# Swapping side chains in an antibody against a DUF721 protein

The target is a DUF721 domain-containing protein from Oscillatoriales.

Target sequence: MNNIESVAIERFQTRSPIDLDSCQLNRELVGSRVVMVIDCPSTEKCHQLWRDRYLLMRRCLDLWLAHQIVISYKGHPYGRTPMRQSLA

Starting antibody Fv, numbered sequentially along each chain: VH: EVQLVQSGAEVKKPGSSVKVSCKASGGTFSESNISWVRQAPGQGLEWMGVIFLMMGLPNYAQKFQGRVTITADESTSTAYMELSSLRSEDTAVYYCARLFFDDETGERVTYWGQGTLVTVSS VL: NFMLTQPHSVSESPGKTVTISCTRSSGSIRSNPVQWYQQRPGSAPTTVIYDDSNRPSGVPDRFSGSIDSSSNSASLTISGLKTEDEADYYCQSVDSILFTMVFGGGTKLTVL

Co-folded model of the target and the binder:
Amino acid sequence: MNNIESVAIERFQTRSPIDLDSCQLNRELVGSRVVMVIDCPSTEKCHQLWRDRYLLMRRCLDLWLAHQIVISYKGHPYGRTPMRQSLA
Amino acid sequence: EVQLVQSGAEVKKPGSSVKVSCKASGGTFSESNISWVRQAPGQGLEWMGVIFLMMGLPNYAQKFQGRVTITADESTSTAYMELSSLRSEDTAVYYCARLFFDDETGERVTYWGQGTLVTVSS
Amino acid sequence: NFMLTQPHSVSESPGKTVTISCTRSSGSIRSNPVQWYQQRPGSAPTTVIYDDSNRPSGVPDRFSGSIDSSSNSASLTISGLKTEDEADYYCQSVDSILFTMVFGGGTKLTVL
Repeated sequence: MNNIESVAIERFQTRSPIDLDSCQLNRELVGSRVVMVIDCPSTEKCHQLWRDRYLLMRRCLDLWLAHQIVISYKGHPYGRTPMRQSLA
Repeated sequence: EVQLVQSGAEVKKPGSSVKVSCKASGGTFSESNISWVRQAPGQGLEWMGVIFLMMGLPNYAQKFQGRVTITADESTSTAYMELSSLRSEDTAVYYCARLFFDDETGERVTYWGQGTLVTVSS
Repeated sequence: NFMLTQPHSVSESPGKTVTISCTRSSGSIRSNPVQWYQQRPGSAPTTVIYDDSNRPSGVPDRFSGSIDSSSNSASLTISGLKTEDEADYYCQSVDSILFTMVFGGGTKLTVL
């Protein structure tokens, strides 16, 4: 059986319009919601991802991967995208 | 405008296979996902599987695992669903459904093809 | 997998308001966005609500969608009913753990 989760995360990371190669990606359940956590190697990368967060969020929604993104640095939250109603 | 145009009706014998096409227009084909959903006469909608075109990756409902294959051809903007080992209970209208994200409005709307009747009779 | 349960049928008079429920069997209804589709006899479904409560362009504002966490359900509300609203209505959501789509059983709306 394909592990569709691991393939989807790998493809999301490698095919991203934003370079995610240096980041660590995990899906987490927060309550009943699936969240994509992107852990960055530097605050500069955090700024880059935060600037373009809605591109990342759109891909997560289109791939059924997650309904919120958390950008973090060394495990410390840098920012969270709003819930789905604010993507417009 | 987003449109999905499916291939025409088919009449099949039990044990054979059918391949239905779904040509998409509007937007960027490779950034969508396309599901196949069927509806037997007088019944509700039954999801069969999806292809995530950005990943090139299909996933299937357990009921159809092993009998269904969903593919796509980016050069023609066409998705395909093939169902093998057909039985009379596979008689249904088969729909493709495409999630489309409109960058300008932020709308995330599913658009449906017109449906393809597949009749399986002995 | 979870199930989405809808009433088999509902009916109401023109000009009145009807609400069609969609109850999720396990996990929270808020876990994934809910879509609503209208299907007229002999026609393909069309989207009337996406992402719980949003109307696509061209859908009248008398169609609305909502979520109720306490009953673990989504609802489609149609006010000012017209005879043209007579159709089957389906709710739909996604399981992001299994990567599957889930449909409700459908509700036949009759406008008398």

All structures and binding effects here are computed predictions, not measurements.

Trial 1. When it comes to swapping VH phenylalanine 101 to histidine, predicted binding gets better. The old CDR-H3 ring rests against target Arg58. Histidine keeps that contact, adds a hydrogen bond to the arginine and reaches target Leu87, so a polar ring may suit this spot. CDR-H2 also gains contacts with target Ala8, Arg11 and Arg15. This variant becomes the incumbent, the design that further swaps build on.

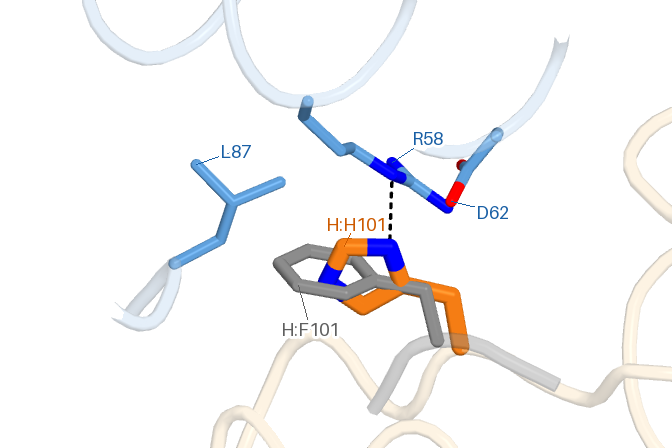
VH phenylalanine 101 to histidine, with the old side chain in gray, the new one in orange and target Arg58, Asp62 and Leu87 in blue. Only one of the repeated predictions is pictured each time, with dashes for its possible hydrogen bonds; the discussion ignores those that don't recur across predictions.

Trial 2. The binder with VH phenylalanine 52 to tryptophan, VH histidine 101 to phenylalanine and VL isoleucine 97 to leucine is expected to bind about as avidly as the incumbent. VH Trp52 covers target Leu63 and Trp64 as before, VH Phe101 gives up the hydrogen bond to target Arg58, and VL Leu97 meets target Val34 instead of Leu29. The other swaps may offset the loss of histidine, but none is carried forward.

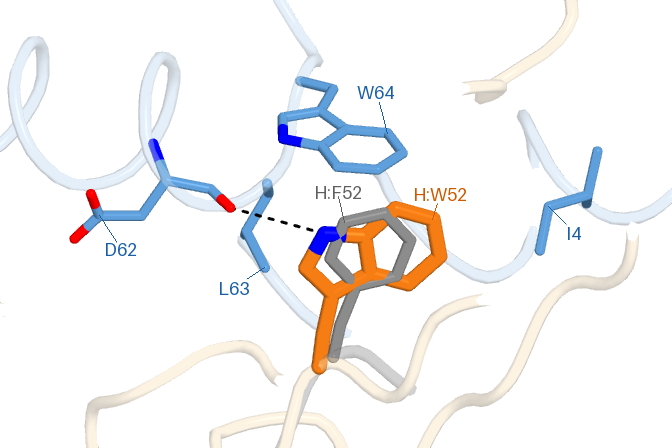
VH phenylalanine 52 to tryptophan, beside target Leu63 and Trp64.

Trial 3. Swapping VH glycine 56 to aspartate is predicted to raise binding. Either residue lets this CDR-H2 backbone hydrogen-bond to target Arg11, and VL Ser96 loses its bond to the backbone of target Trp64, so direct contacts don't explain the gain. Perhaps the negative charge complements target Arg11 and Arg15 nearby. The aspartate joins the incumbent.

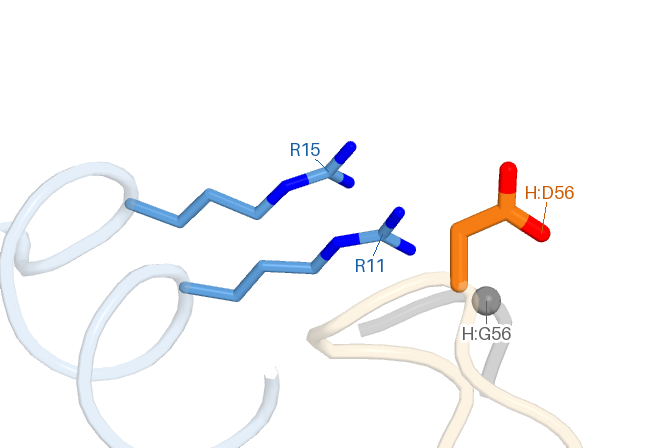
VH glycine 56 to aspartate, near target Arg11 and Arg15.

Trial 4. Against the incumbent, VL methionine 101 to alanine is predicted to leave binding essentially unchanged. The CDR-L3 methionine lies against target Trp64, which alanine only grazes. Several other binder residues surround that tryptophan, which may make this contact dispensable. The incumbent stays.

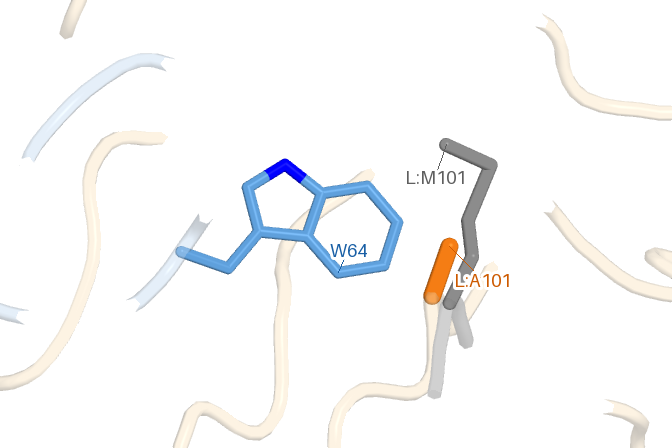
VL methionine 101 to alanine, next to target Trp64.

Trial 5. VL serine 96 to threonine yields a binder modelled to grip the target far less firmly. In the incumbent, this CDR-L3 serine hydrogen-bonds through its backbone to target Arg27. The variant cannot be placed reliably on the target. Threonine's extra methyl group may crowd the site or strain the loop, and serine is retained.

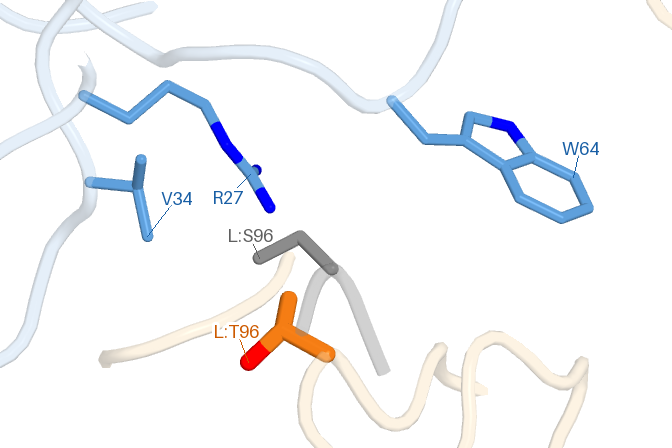
VL serine 96 to threonine, laid onto the incumbent's pose with target Arg27, Val34 and Trp64.

Trial 6. As a variant of the incumbent, VL phenylalanine 99 to leucine is computed to bind about equally well. The CDR-L3 ring spans target Ile4, Glu5, Ala8, Arg27, Trp64 and Leu65, while leucine keeps only Trp64 and Leu65. VL Ser96 regains its hydrogen bond to the backbone of target Trp64, possibly compensating. Phenylalanine stays.

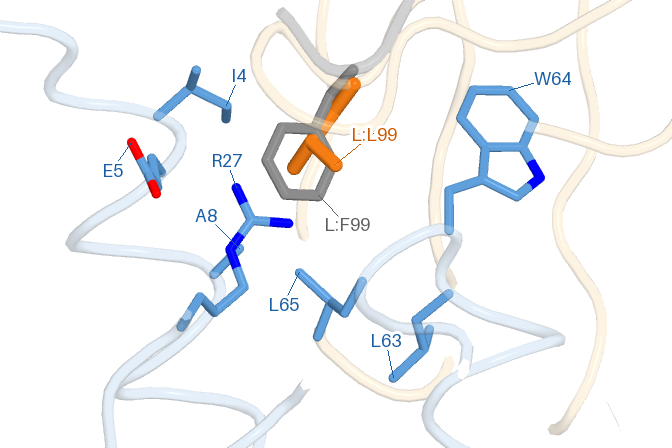
VL phenylalanine 99 to leucine, among target Ile4, Glu5, Ala8, Arg27, Trp64 and Leu65.

Trial 7. With VH histidine 101 to tyrosine, VL arginine 30 to leucine and VL serine 31 to leucine, predicted binding gets much worse. In the incumbent, the histidine engages target Arg58, and the CDR-L1 pair hydrogen-bonds to target Ser32, Arg33 and His67. No dependable binding geometry emerges for the variant. Leucines may fit this polar patch poorly, or tyrosine may be too large, but the effects cannot be separated. All three are dropped.

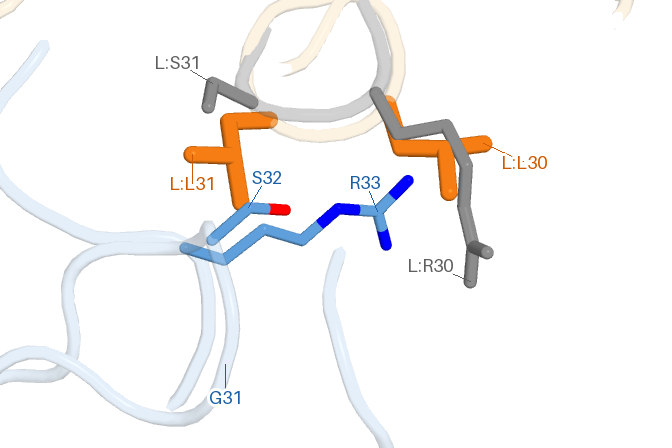
VL arginine 30 and serine 31, each swapped to leucine, laid onto the incumbent's pose with target Gly31, Ser32 and Arg33.

Trial 8. The binder with VH aspartate 103 to glutamine is expected to bind far less avidly than the incumbent. The CDR-H3 aspartate forms a salt bridge with target Arg58, which neutral glutamine cannot reproduce. The variant's placement is too uncertain, however, to show whether the missing charge is the cause. Aspartate remains.

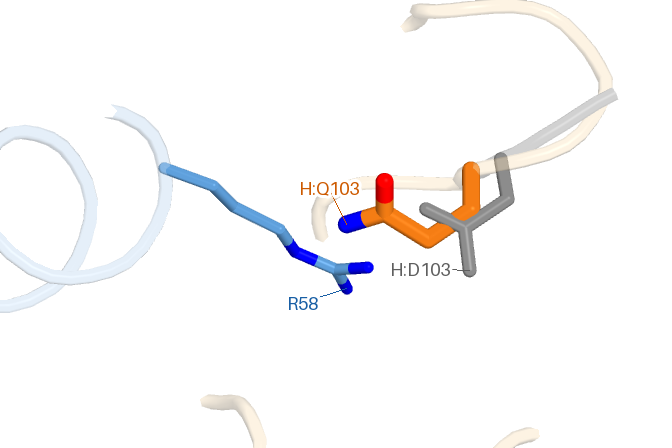
VH aspartate 103 to glutamine, laid onto the incumbent's pose with target Arg58.

Trial 9. Swapping VL aspartate 52 to leucine is predicted to leave binding roughly intact. This CDR-L2 position trades a salt bridge with target Arg84 for a glancing touch on target Ser86. Neighbouring VL Asp51 takes over the bridge, which probably cushions the loss. The swap is not kept.

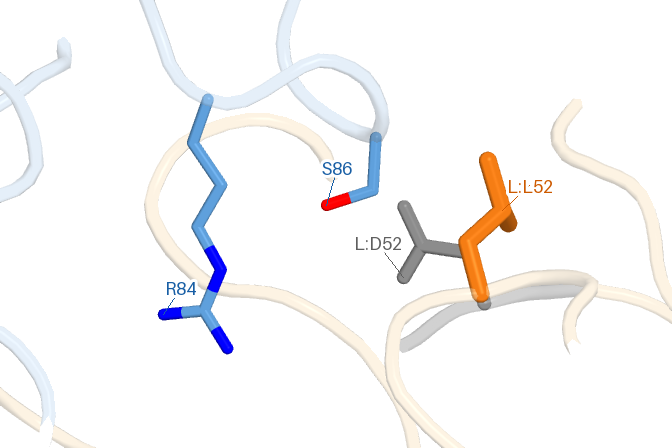
VL aspartate 52 to leucine, beside target Arg84 and Ser86.

Trial 10. Together, VH arginine 108 to lysine, VL arginine 30 to lysine and VL serine 96 to threonine are predicted to make a much poorer binder. In the incumbent, VH Arg108 forms a salt bridge with target Asp62, while the backbones of VL Arg30 and Ser96 bond to target Arg33 and Arg27, respectively. The variant's contacts cannot be assigned with confidence. Threonine alone causes a large drop in trial 5, so this says little about the lysines. The incumbent stands.

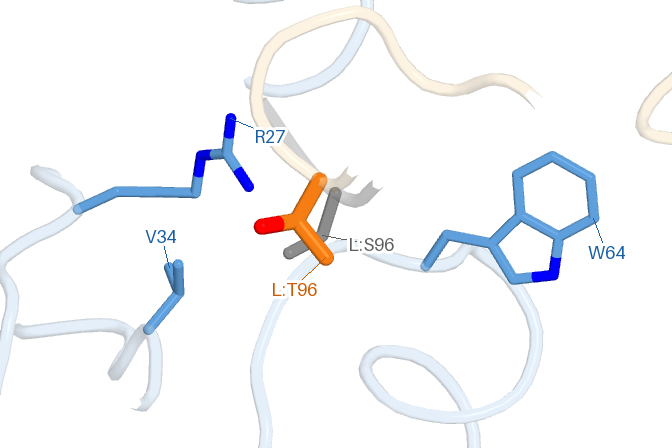
VL serine 96 to threonine in the combined variant, laid onto the incumbent's pose with target Arg27, Val34 and Trp64.

Trial 11. VH aspartate 103 to tryptophan yields a binder modelled to grip about as firmly as the incumbent. The salt bridge to target Arg58 gives way to packing against that arginine. VH His101 gains a hydrogen bond to target Asp62, while VL Ile97 loses one to target Asn2. Charge is apparently not essential here: a broad ring may compensate where glutamine cannot. The incumbent keeps aspartate.

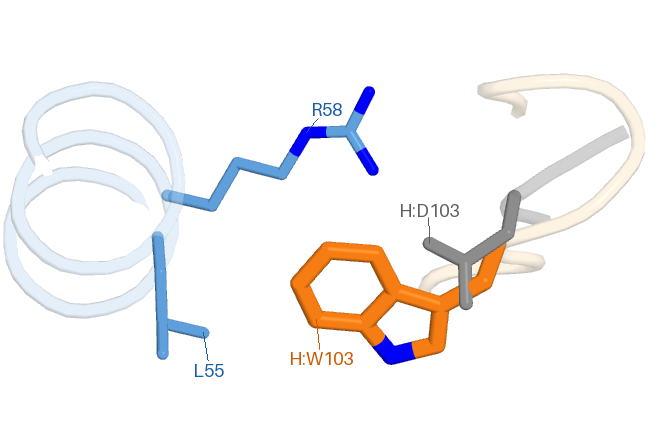
VH aspartate 103 to tryptophan, near target Leu55 and Arg58.

Trial 12. The variant with VH methionine 55 to isoleucine, VH phenylalanine 100 to tyrosine and VL methionine 101 to alanine is computed to be a stronger binder. In CDR-H2, isoleucine preserves the packing against target Ala8, Arg11 and Leu63, and its backbone bonds to target Arg15 as well as Arg11. Neither ring at VH 100 touches the target consistently, and VL Ala101 only brushes target Trp64. An unfavorable approach between the positive charges of VL Arg30 and target Arg33 also disappears. Since alanine alone is neutral in trial 4, the VH swaps may matter more, though neither is isolated. All three enter the incumbent.

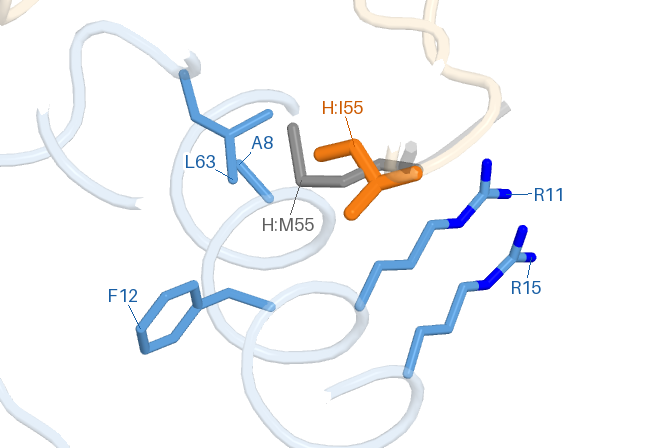
VH methionine 55 to isoleucine, among target Ala8, Arg11, Phe12, Arg15 and Leu63.

Trial 13. With VL serine 28 to tyrosine, predicted binding stays about where it is. The CDR-L1 serine hardly reaches target Ser32, whereas tyrosine settles against it, and VL Pro33 and Asp52 pick up contacts with target Arg84. Extra contact here seems to add little, and serine stays.

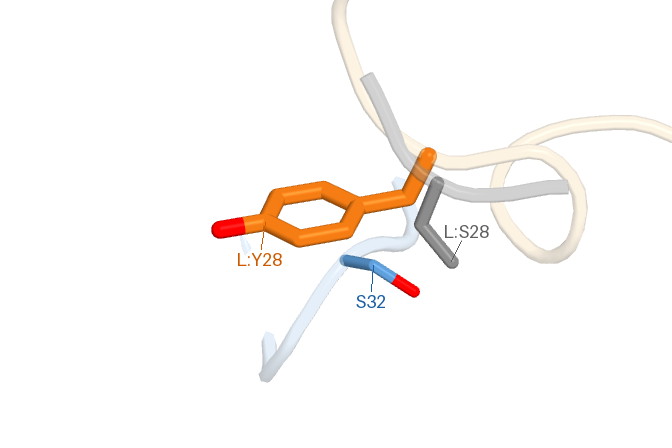
VL serine 28 to tyrosine, next to target Ser32.

Trial 14. The binder with VL serine 31 to alanine is expected to bind about as avidly as the incumbent. Losing the hydroxyl removes a hydrogen bond to the backbone of target Ser32. Alanine still nestles against that residue and keeps the backbone bond to target His67, suggesting that a compact fit is enough. The incumbent is unchanged.

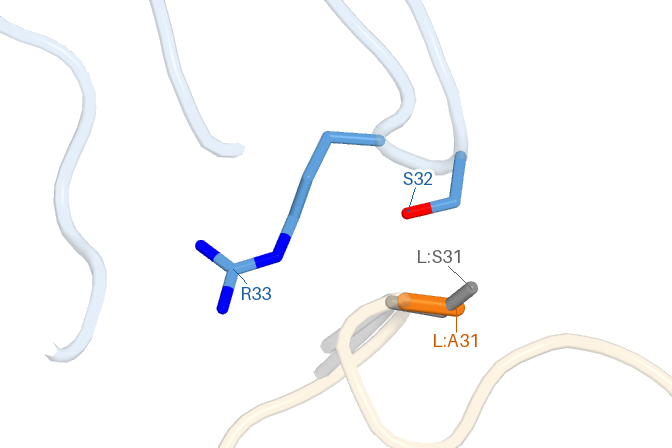
VL serine 31 to alanine, beside target Ser32 and Arg33.

Trial 15. Swapping VL valine 94 to phenylalanine is predicted to lower binding sharply. Both side chains press on target Trp64 from CDR-L3, but with phenylalanine the binder shifts and VL Ile97 loses its backbone hydrogen bond to target Asn2. The ring is probably too bulky for the space, and valine is retained.

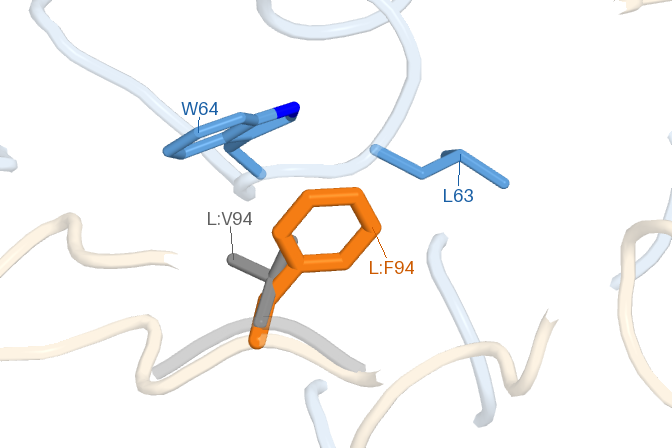
VL valine 94 to phenylalanine near target Leu63 and Trp64, with the incumbent laid onto the variant's pose.

The best design overall comes from trial 12 and is predicted to bind far better than the start, with a confidently modelled interface. It carries VH Ile55, Asp56, Tyr100 and His101, plus VL Ala101.

Final sequence: VH: EVQLVQSGAEVKKPGSSVKVSCKASGGTFSESNISWVRQAPGQGLEWMGVIFLMIDLPNYAQKFQGRVTITADESTSTAYMELSSLRSEDTAVYYCARLYHDDETGERVTYWGQGTLVTVSS VL: NFMLTQPHSVSESPGKTVTISCTRSSGSIRSNPVQWYQQRPGSAPTTVIYDDSNRPSGVPDRFSGSIDSSSNSASLTISGLKTEDEADYYCQSVDSILFTAVFGGGTKLTVL

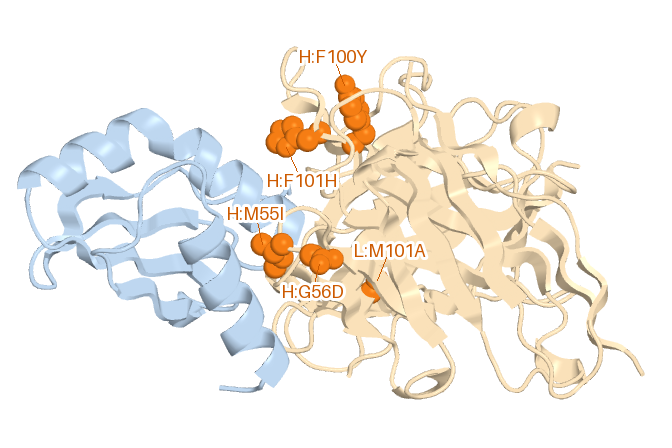
The final complex, with the target in pale blue, the binder in pale orange and side chains that differ from the start as orange spheres.

The predictions favor a closely fitted hydrophobic cradle for target Leu63 and Trp64, built from VH Trp47, Val50, Phe52 and Met54 with VL Val94 and Phe99. Leucine also serves at VL 99. Along the target's N-terminal helix, they favor aliphatic side chains at VH 55 and 57, and aspartate over glycine at VH 56.

Around that core, the favored chemistry is mostly polar. Target Arg58 takes histidine at VH 101 and either aspartate or tryptophan at VH 103. Target Asp62 pairs with VH Arg108, and target Arg84 with an aspartate at VL 51 or 52. Small residues fit elsewhere: serine at VL 96, and serine or alanine at VL 31. The predictions argue against phenylalanine at VL 94, threonine at VL 96, glutamine at VH 103, and leucines at VL 30 and 31 combined with tyrosine at VH 101.